User: The target is the DUF1653 domain-containing protein from Curtobacterium.

Target sequence: MTPGRYRHFKGGEYEVVLLAKDVETEKPVVVYQALYGERGHWVRSLADFTEHVTRDGYDGPRFVPIVDGAGAGDARPAPSR

Starting antibody Fv, numbered sequentially along each chain: VH: DVQLKQSGPGLVQPSQSLSITCTVSGFSVAYADIHWVRQSPGKGLEWLGVIKMSDITNYNAAFISRLTISKDNSKSQVFFKMNSLQANDTGIYYCGRDGFDDDMGYWGQGTSVTVSS VL: DIQMTQTTSSLSASLGDRVTISCRASQDIKNVLNWYQQKPDGTVKLLIYYAKRLHSGVPSRFSGSGSGTDYSLTISNLEQEDIATYFCQQAQNSPYTFGGGTKLEIK

In silico complex, binder last:
């Protein structure tokens, strides 16, 4: 999993800033920033960030890498936690 | 502070339409999904639908023929309209702000609706 | 539609008790389950989301457990302010259905 832009399956866009380690669990975490609203920084486990999700007809990663190309037009961000 | 304040009529006659406005503060409705649920004596809590930040709506199929959810981002308002109310539509109607997992993390105060017979 | 069942509609317990409220889904909901508290005045608050994650500002005496079709809300060290009705809700697939509620009373 690499730094860069990702889209949450509910539509929000994020910039993954870095990977870190949780000192208590010694497991990797993802530090990322919302590209909408207040542009807040968030953290979650790497396992949770990369989890496969099957909900409401969606079947894929929780966060999908955004491959830069012709720009996205009118994509709208989702709420984040 | 996140708040959702609801307005709308408390008493509705049969076959009339219900309109509720949910006015939000402490966040931008342009970057949030807003859910609607109701609570009735006969059916308990029922999810009615959601308007996503993208303006796409998803309605509970049981209500889709008579329910419209819309919003005005510049006014920080979400609008709920349900047509053809009957006695079993009596209950308390809530709006709420979504999180990642379609949870209602923040609820409006509720709008008590009585459909007189 | 996914049906959510809370078989216990009413529960009595003493202050300081540990209380467990159960919720069963008609199919696997993959931990996409929320718990809500409704106070007697009608105020509703989120307690737990994604089966086990504590919502901001919720006391740590609340916890969620379970997986698949069987989920539970546990309140340790019951307090007077915990008098409420507790609802589960699945959000795995729309419509996002609720359980019938469990009313908690202090005896």
């Amino acid at each position: 999993m690499t730094p860069g832009r990702y889209r949450h399956f509910k539509g929000g866009e994020y910039e993954v800033v870095l990977l870190a380690k949780d000192v208590e669990t010694e497991k990797p975490v993802v530090v990322y920033q919302a590209l909408y609203g207040e542009r807040g920084h968030w953290v979650r486990s790497l396992a949770d960030f990369t989890e496969h999700v099957t909900r409401d007809g969606y079947d894929g990663p929780r966060f999908v890498p955004i491959v830069d190309g012709a720009g996205a037009g009118d994509a709208r961000p989702a709420p984040s936690r | 502070d996140v708040q959702l304040k609801q307005s709308g009529p408390g008493l509705v006659q049969p076959s009339q339409s219900l309109s509720i406005t949910c006015t939000v503060s402490g966040f931008s409705v342009a970057y949030a999904d807003i859910h609607w649920v109701r609570q009735s004596p006969g059916k308990g809590l029922e999810w009615l639908g959601v308007i996503k930040m993208s303006d796409i709506t998803n309605y509970n199929a049981a209500f889709i023929s008579r329910l419209t959810i819309s919003k005005d981002n510049s006014k920080s308002q979400v609008f709920f309209k349900m047509n053809s109310l009957q006695a079993n539509d009596t209950g308390i109607y809530y709006c709420g702000r979504d999180g990642f997992d379609d949870d209602m993390g923040y609820w409006g105060q509720g709008t008590s609706v009585t459909v007189s017979s | 539609d996914i049906q959510m069942t809370q078989t216990t509609s009413s529960l009595s317990a003493s202050l300081g008790d540990r209380v467990t409220i159960s919720c069963r889904a008609s199919q696997d909901i993959k931990n996409v389950l929320n718990w809500y508290q409704q106070k007697p005045d009608g105020t509703v608050k989120l307690l737990i989301y994604y089966a086990k994650r504590l919502h901001s500002g919720v006391p740590s005496r609340f916890s969620g457990s379970g997986s698949g079709t069987d989920y539970s809300l546990t309140i340790s060290n019951l307090e007077q302010e915990d008098i409420a009705t507790y609802f589960c809700q699945q959000a795995q697939n729309s419509p996002y259905t609720f359980g019938g509620g469990t009313k908690l009373e202090i005896k």

All structures and binding effects here are computed, with none measured. What does heavy A30V/D101R do?

Expert: It is predicted to bind worse than the starting template. Heavy Ala30 has no steady contact, while Asp101 forms a salt bridge with target Arg55. Arginine could turn that attraction into repulsion, though the design yields no reliable pose to check.

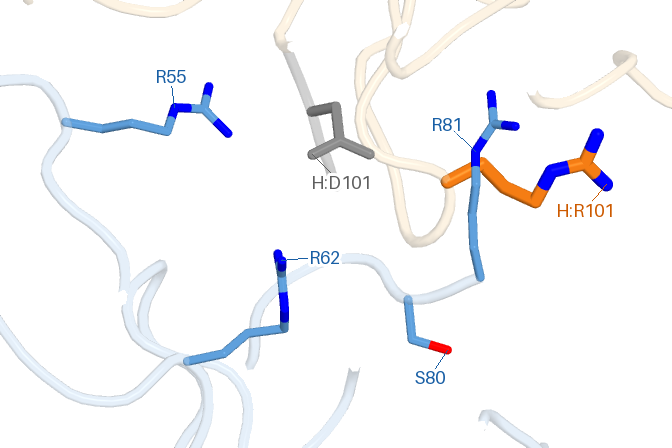
Heavy D101R overlaid on the template's pose near target Arg55 and Arg62, with the old side chain gray, the new orange and the target blue. Each close-up shows one of several predicted models, with close polar atoms joined by dashes; the text goes by what most predictions agree on, which may be fewer bonds.

User: What about heavy K52D with light R53K?

Expert: This is a large predicted gain and becomes the template. Light Lys53 keeps arginine's salt bridge to target Asp48 and adds Glu51, with target Arg62 replacing Arg44 as the nearby like charge. Heavy position 52 goes from no steady contact to grazing target Arg81. The pose shifts, and heavy Asp101 trades target Arg55 for His8 and Arg44. Neither substitution can be credited alone.

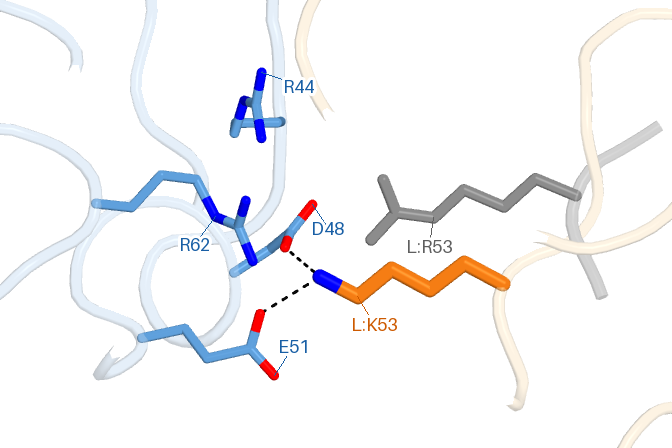
Light R53K near target Arg44, Asp48, Glu51 and Arg62.

User: And light Y50I/Y96F?

Expert: It ranks far lower, with no dependable pose. In the template, light Tyr50 rests against target Glu51 and hydrogen-bonds to the His52 backbone, while light Tyr96 hydrogen-bonds to target Asp56. Both replacements lack the hydroxyl, which may explain the loss.

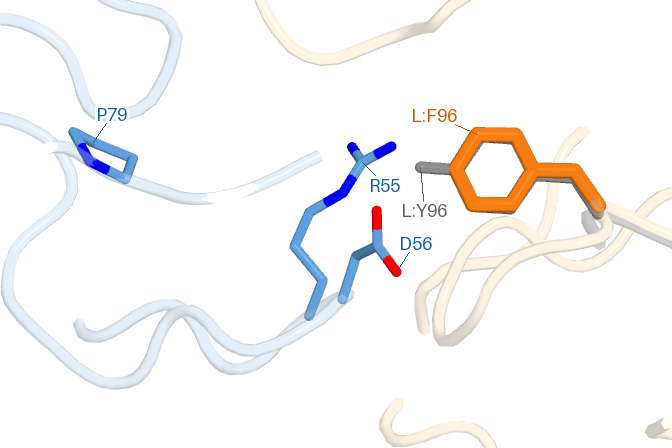
Light Y96F near target Arg55 and Asp56.

User: How does heavy I56E with light K53H fare?

Expert: It is predicted to bind much worse, and the model cannot place it confidently. Heavy Ile56 only brushes target Arg81. Histidine, shorter than lysine and mostly uncharged, probably cannot maintain light Lys53's salt bridges to target Asp48 and Glu51.

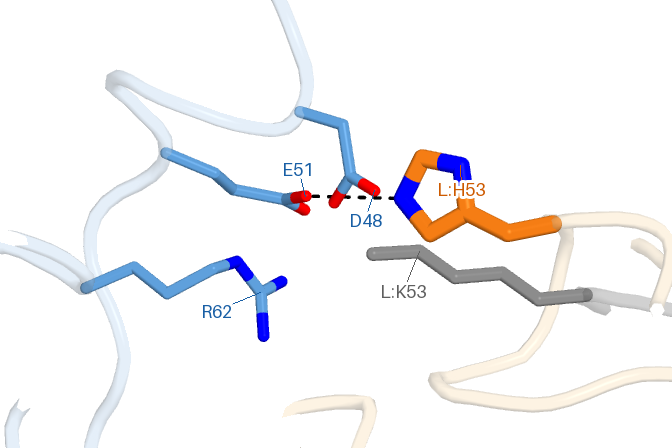
Light K53H near target Asp48, Glu51 and Arg62.

User: What happens with heavy F100P/D101E?

Expert: The result is a large predicted loss, without a trustworthy pose. Heavy Phe100 lightly touches target His8, Lys10, Tyr14 and Tyr36, and heavy Asp101 bonds with target His8, Arg44 and Arg62. Proline may distort the loop, and glutamate, despite keeping the charge, may reach too far.

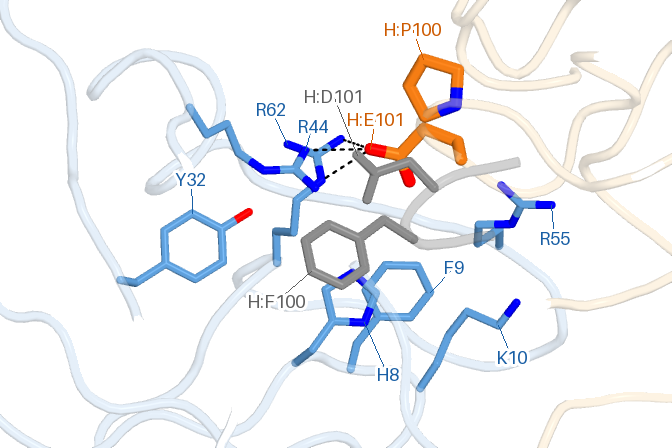
Heavy F100P/D101E near target His8, Lys10, Arg44 and Arg62.

User: And heavy D98A/F100I?

Expert: It ranks lower. Heavy Ala98 loses the salt bridge to target Lys10, while Ile100 packs against target His8 in place of phenylalanine's glancing contacts. The pose moves, and heavy Asp102 pairs with target Lys10 and Arg55, apparently without making up the difference.

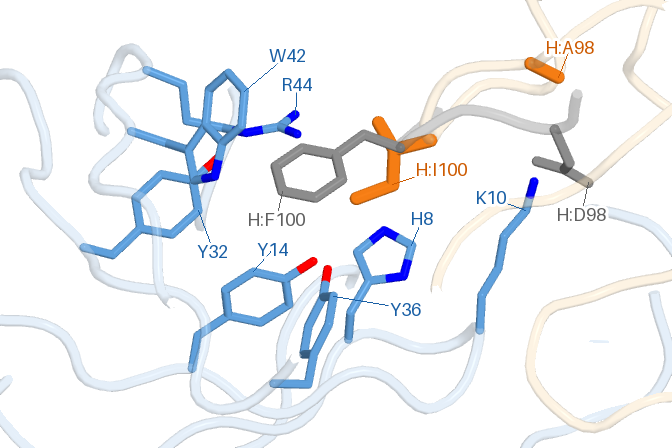
Heavy D98A/F100I near target His8, Lys10 and Tyr14.

User: What about heavy D98A/G105D?

Expert: This too is predicted to impair binding. Heavy Ala98 gives up target Lys10 and just grazes Pro79, while heavy position 105 gains only a faint contact with target Arg81. Heavy Asp33 and Asp102 take up the lysine in a shifted pose. Both D98A designs lose, suggesting that Asp98 matters.

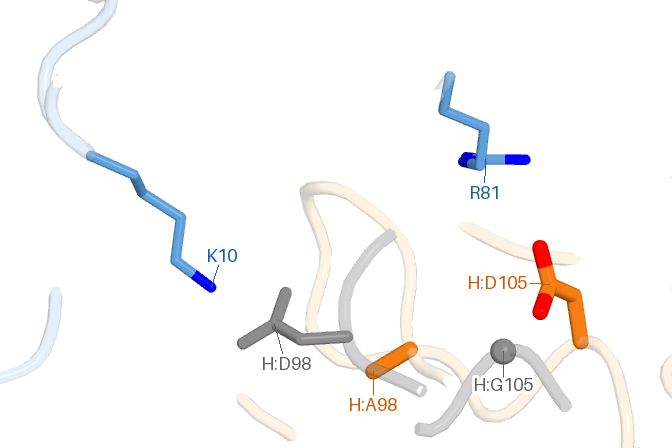
Heavy D98A/G105D near target Lys10 and Arg81.

User: How about heavy D103N with light N93G?

Expert: The pair is predicted to be strongly deleterious, and no convincing pose emerges. Neutral asparagine cannot reproduce heavy Asp103's salt bridges to target Lys10 and Arg55. Glycine removes light Asn93's side chain, which hydrogen-bonds to the target's Asp56 backbone. Either could be responsible.

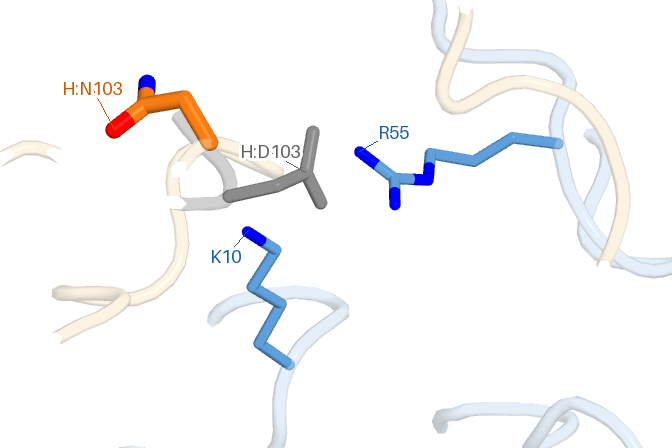
Heavy D103N overlaid on the template's pose near target Lys10 and Arg55.

User: What does heavy S54D with light S94M do?

Expert: It is predicted to bind better and becomes the template. Heavy position 54, previously without steady contact, now brushes target Arg81. Light Met94 keeps serine's backbone hydrogen bond to target Asp56. Light Tyr50 and Tyr96 gain hydrogen bonds to target Arg55, so the benefit may be indirect.

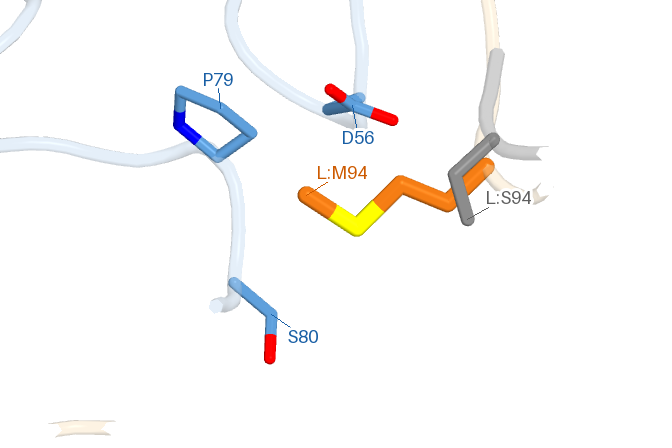
Light S94M near target Asp56, Pro79 and Ser80.

User: And heavy T57R with light N93V?

Expert: That gives a predicted loss. Heavy position 57 has no steady contact before or after. Light Val93, lacking asparagine's amide, loses the hydrogen bond to the target's Asp56 backbone, and light Tyr50 loses its bond to target Arg55. These missing bonds are a plausible cause.

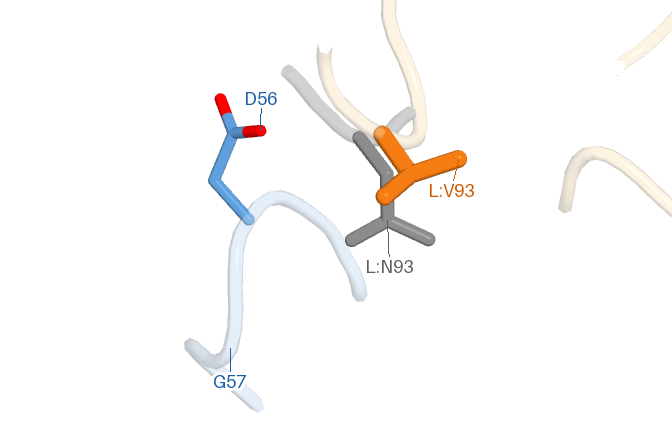
Light N93V near target Asp56 and Gly57.

User: What about heavy N58E with light Y96N?

Expert: It ranks much lower, and its pose is uncertain. Heavy Asn58 hardly touches target Arg81, whereas light Tyr96 hydrogen-bonds to target Arg55 and Asp56 and lies against the latter. Asparagine is polar but probably too short to do the same.

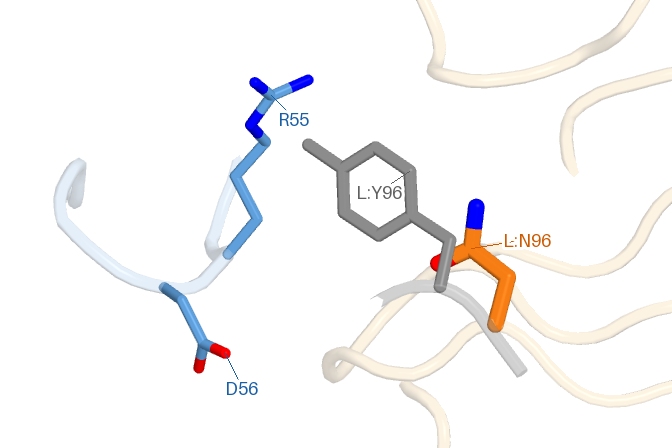
Light Y96N near target Arg55 and Asp56.

User: How does heavy Y31D with light M94Y fare?

Expert: Predicted binding is far worse, with no reliable placement. Aspartate removes the heavy Tyr31 ring that sits against target Tyr36 and Gly37. Light Met94 bonds to target Asp56 through its backbone, which tyrosine could also do, though its bulk might interfere.

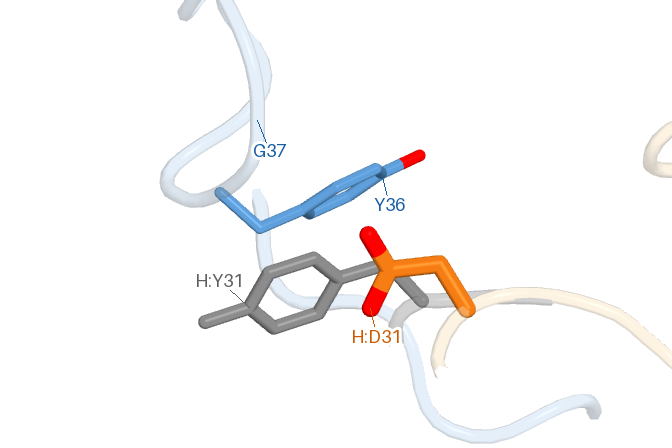
Heavy Y31D near target Tyr36 and Gly37.

User: And heavy M53W with light K53E?

Expert: This is a large predicted loss, also lacking a confident structure. Heavy Met53 lies against target Gly11, where tryptophan may not fit. Light Glu53 would put a negative charge by target Asp48 and Glu51, likely repelling the residues that lysine attracts.

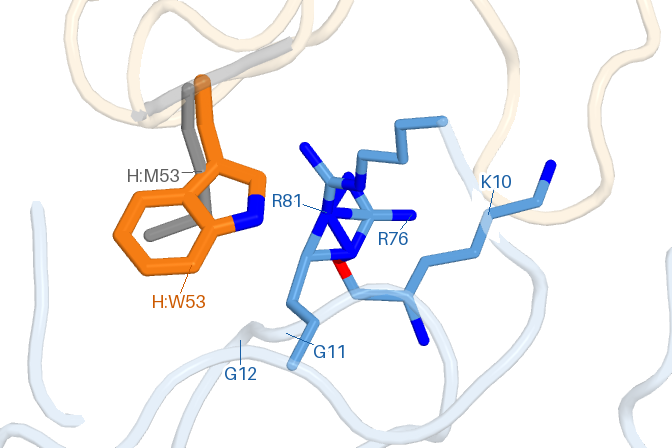
Heavy M53W overlaid on the template's pose near target Lys10, Gly11 and Gly12.

User: What happens with light Y50F/Y96D?

Expert: It is predicted to impair binding severely, leaving the pose unresolved. Light Phe50 lacks the hydroxyl for bonding to target Arg55, and light Asp96 would replace a hydrogen-bonding ring with a like charge near target Asp56. Every replacement of light Tyr96 loses, though always alongside another substitution.

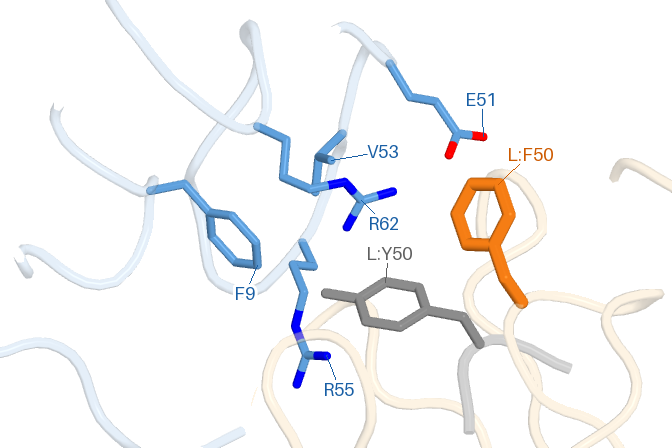
Light Y50F near target Glu51, Val53 and Arg55.

User: How about heavy F100P with light N93D?

Expert: It ranks far lower. Heavy Pro100 contacts target His8 but loses phenylalanine's packing and backbone hydrogen bond with Lys10. Light Asp93 swaps a hydrogen bond to target Asp56 for a close approach of like charges. Both changes plausibly contribute.

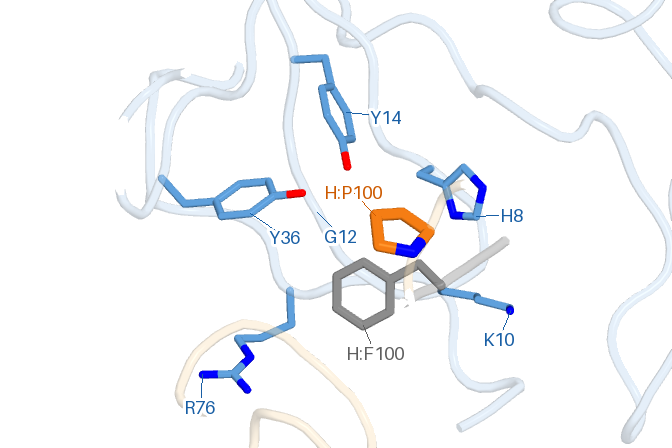
Heavy F100P near target His8, Lys10 and Tyr14.

User: And heavy I56V/G99F?

Expert: It is predicted to improve binding and becomes the template. Heavy position 56 makes no steady contact either way. Where glycine had none, heavy Phe99 packs against target Trp42, as does Phe100 now. Heavy Asp33 gains a salt bridge to target Lys10, while heavy Asp101 loses its bridge to Arg44. Covering the tryptophan likely helps, although G99F is not tested alone.

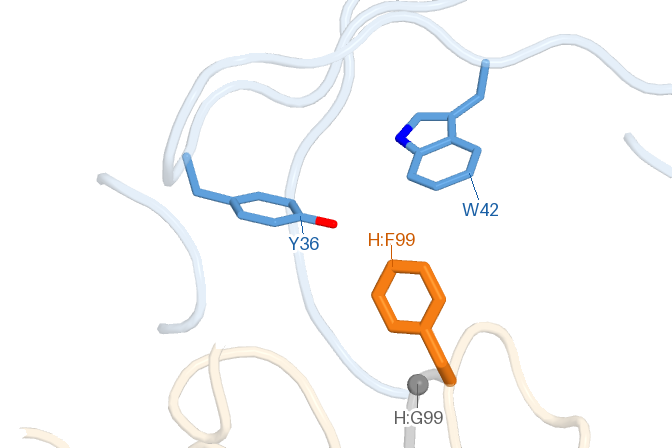
Heavy G99F near target Tyr36 and Trp42.

User: What about heavy Y31W with light A91K?

Expert: The pair is predicted to be highly deleterious and has no credible pose. Tryptophan may crowd heavy Tyr31's site against target Tyr36, Gly37 and Pro79. Light Ala91 makes a backbone hydrogen bond to target Arg55, so lysine would bring bulk and positive charge near that arginine.

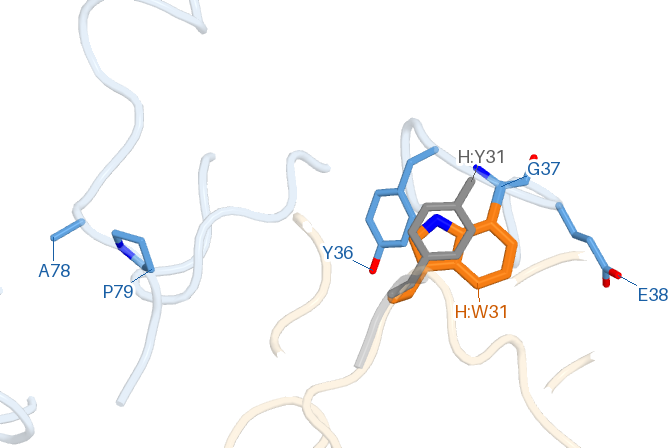
Heavy Y31W near target Tyr36, Gly37 and Pro79.

User: And heavy Y31D/D101N?

Expert: It is predicted to bind much worse. Heavy Asp31 keeps target Tyr36 but loses Gly37 and Pro79. Heavy Asn101 retains only a hydrogen bond to target Arg62, giving up that salt bridge and the contacts with His8 and Phe9. Lost packing and lost charge probably both matter.

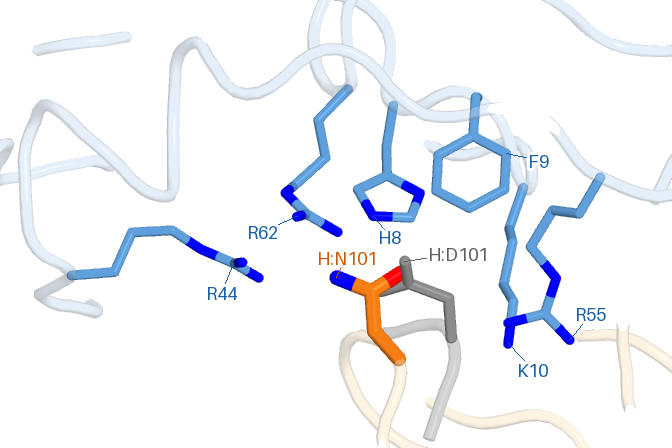
Heavy D101N near target His8, Phe9 and Arg62.

User: Which design is best overall?

Expert: The one carrying heavy K52D/S54D/I56V/G99F and light R53K/S94M. It ranks far higher than the start and has a confidently predicted interface.

Its sequence is: VH: DVQLKQSGPGLVQPSQSLSITCTVSGFSVAYADIHWVRQSPGKGLEWLGVIDMDDVTNYNAAFISRLTISKDNSKSQVFFKMNSLQANDTGIYYCGRDFFDDDMGYWGQGTSVTVSS VL: DIQMTQTTSSLSASLGDRVTISCRASQDIKNVLNWYQQKPDGTVKLLIYYAKKLHSGVPSRFSGSGSGTDYSLTISNLEQEDIATYFCQQAQNMPYTFGGGTKLEIK

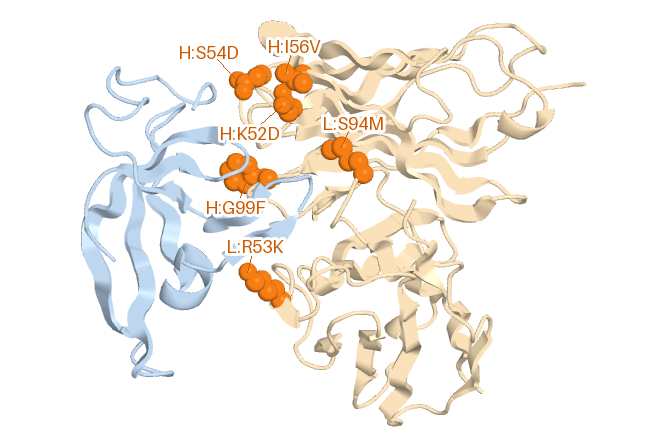
The final complex, with the target pale blue, the binder pale orange and side chains that differ from the start as orange spheres.

User: What does this target want from a binder?

Expert: The predictions favor matched charges alongside aromatic packing, though paired substitutions leave individual contributions uncertain. On the heavy chain, Asp33 and Asp98 meet target Lys10, Asp101 meets His8 and Arg62, and Asp103 meets Arg55. Light Lys53 supplies a positive charge for target Asp48 and Glu51.

Heavy Phe99 and Phe100 cover target Trp42, with Phe100 also reaching His8, Tyr14, Tyr32 and Phe63. Heavy Tyr31 fits against target Tyr36, Gly37 and Pro79. Light Tyr50 and Tyr96, with the backbone of light positions 91, 92 and 94, provide hydrogen bonds to target Arg55 and Asp56.

The predictions argue against neutralizing or reversing the paired charges, lengthening heavy Asp101, or replacing these tyrosines or light Asn93. They also disfavor proline at heavy position 100 and new acids beside target Asp56.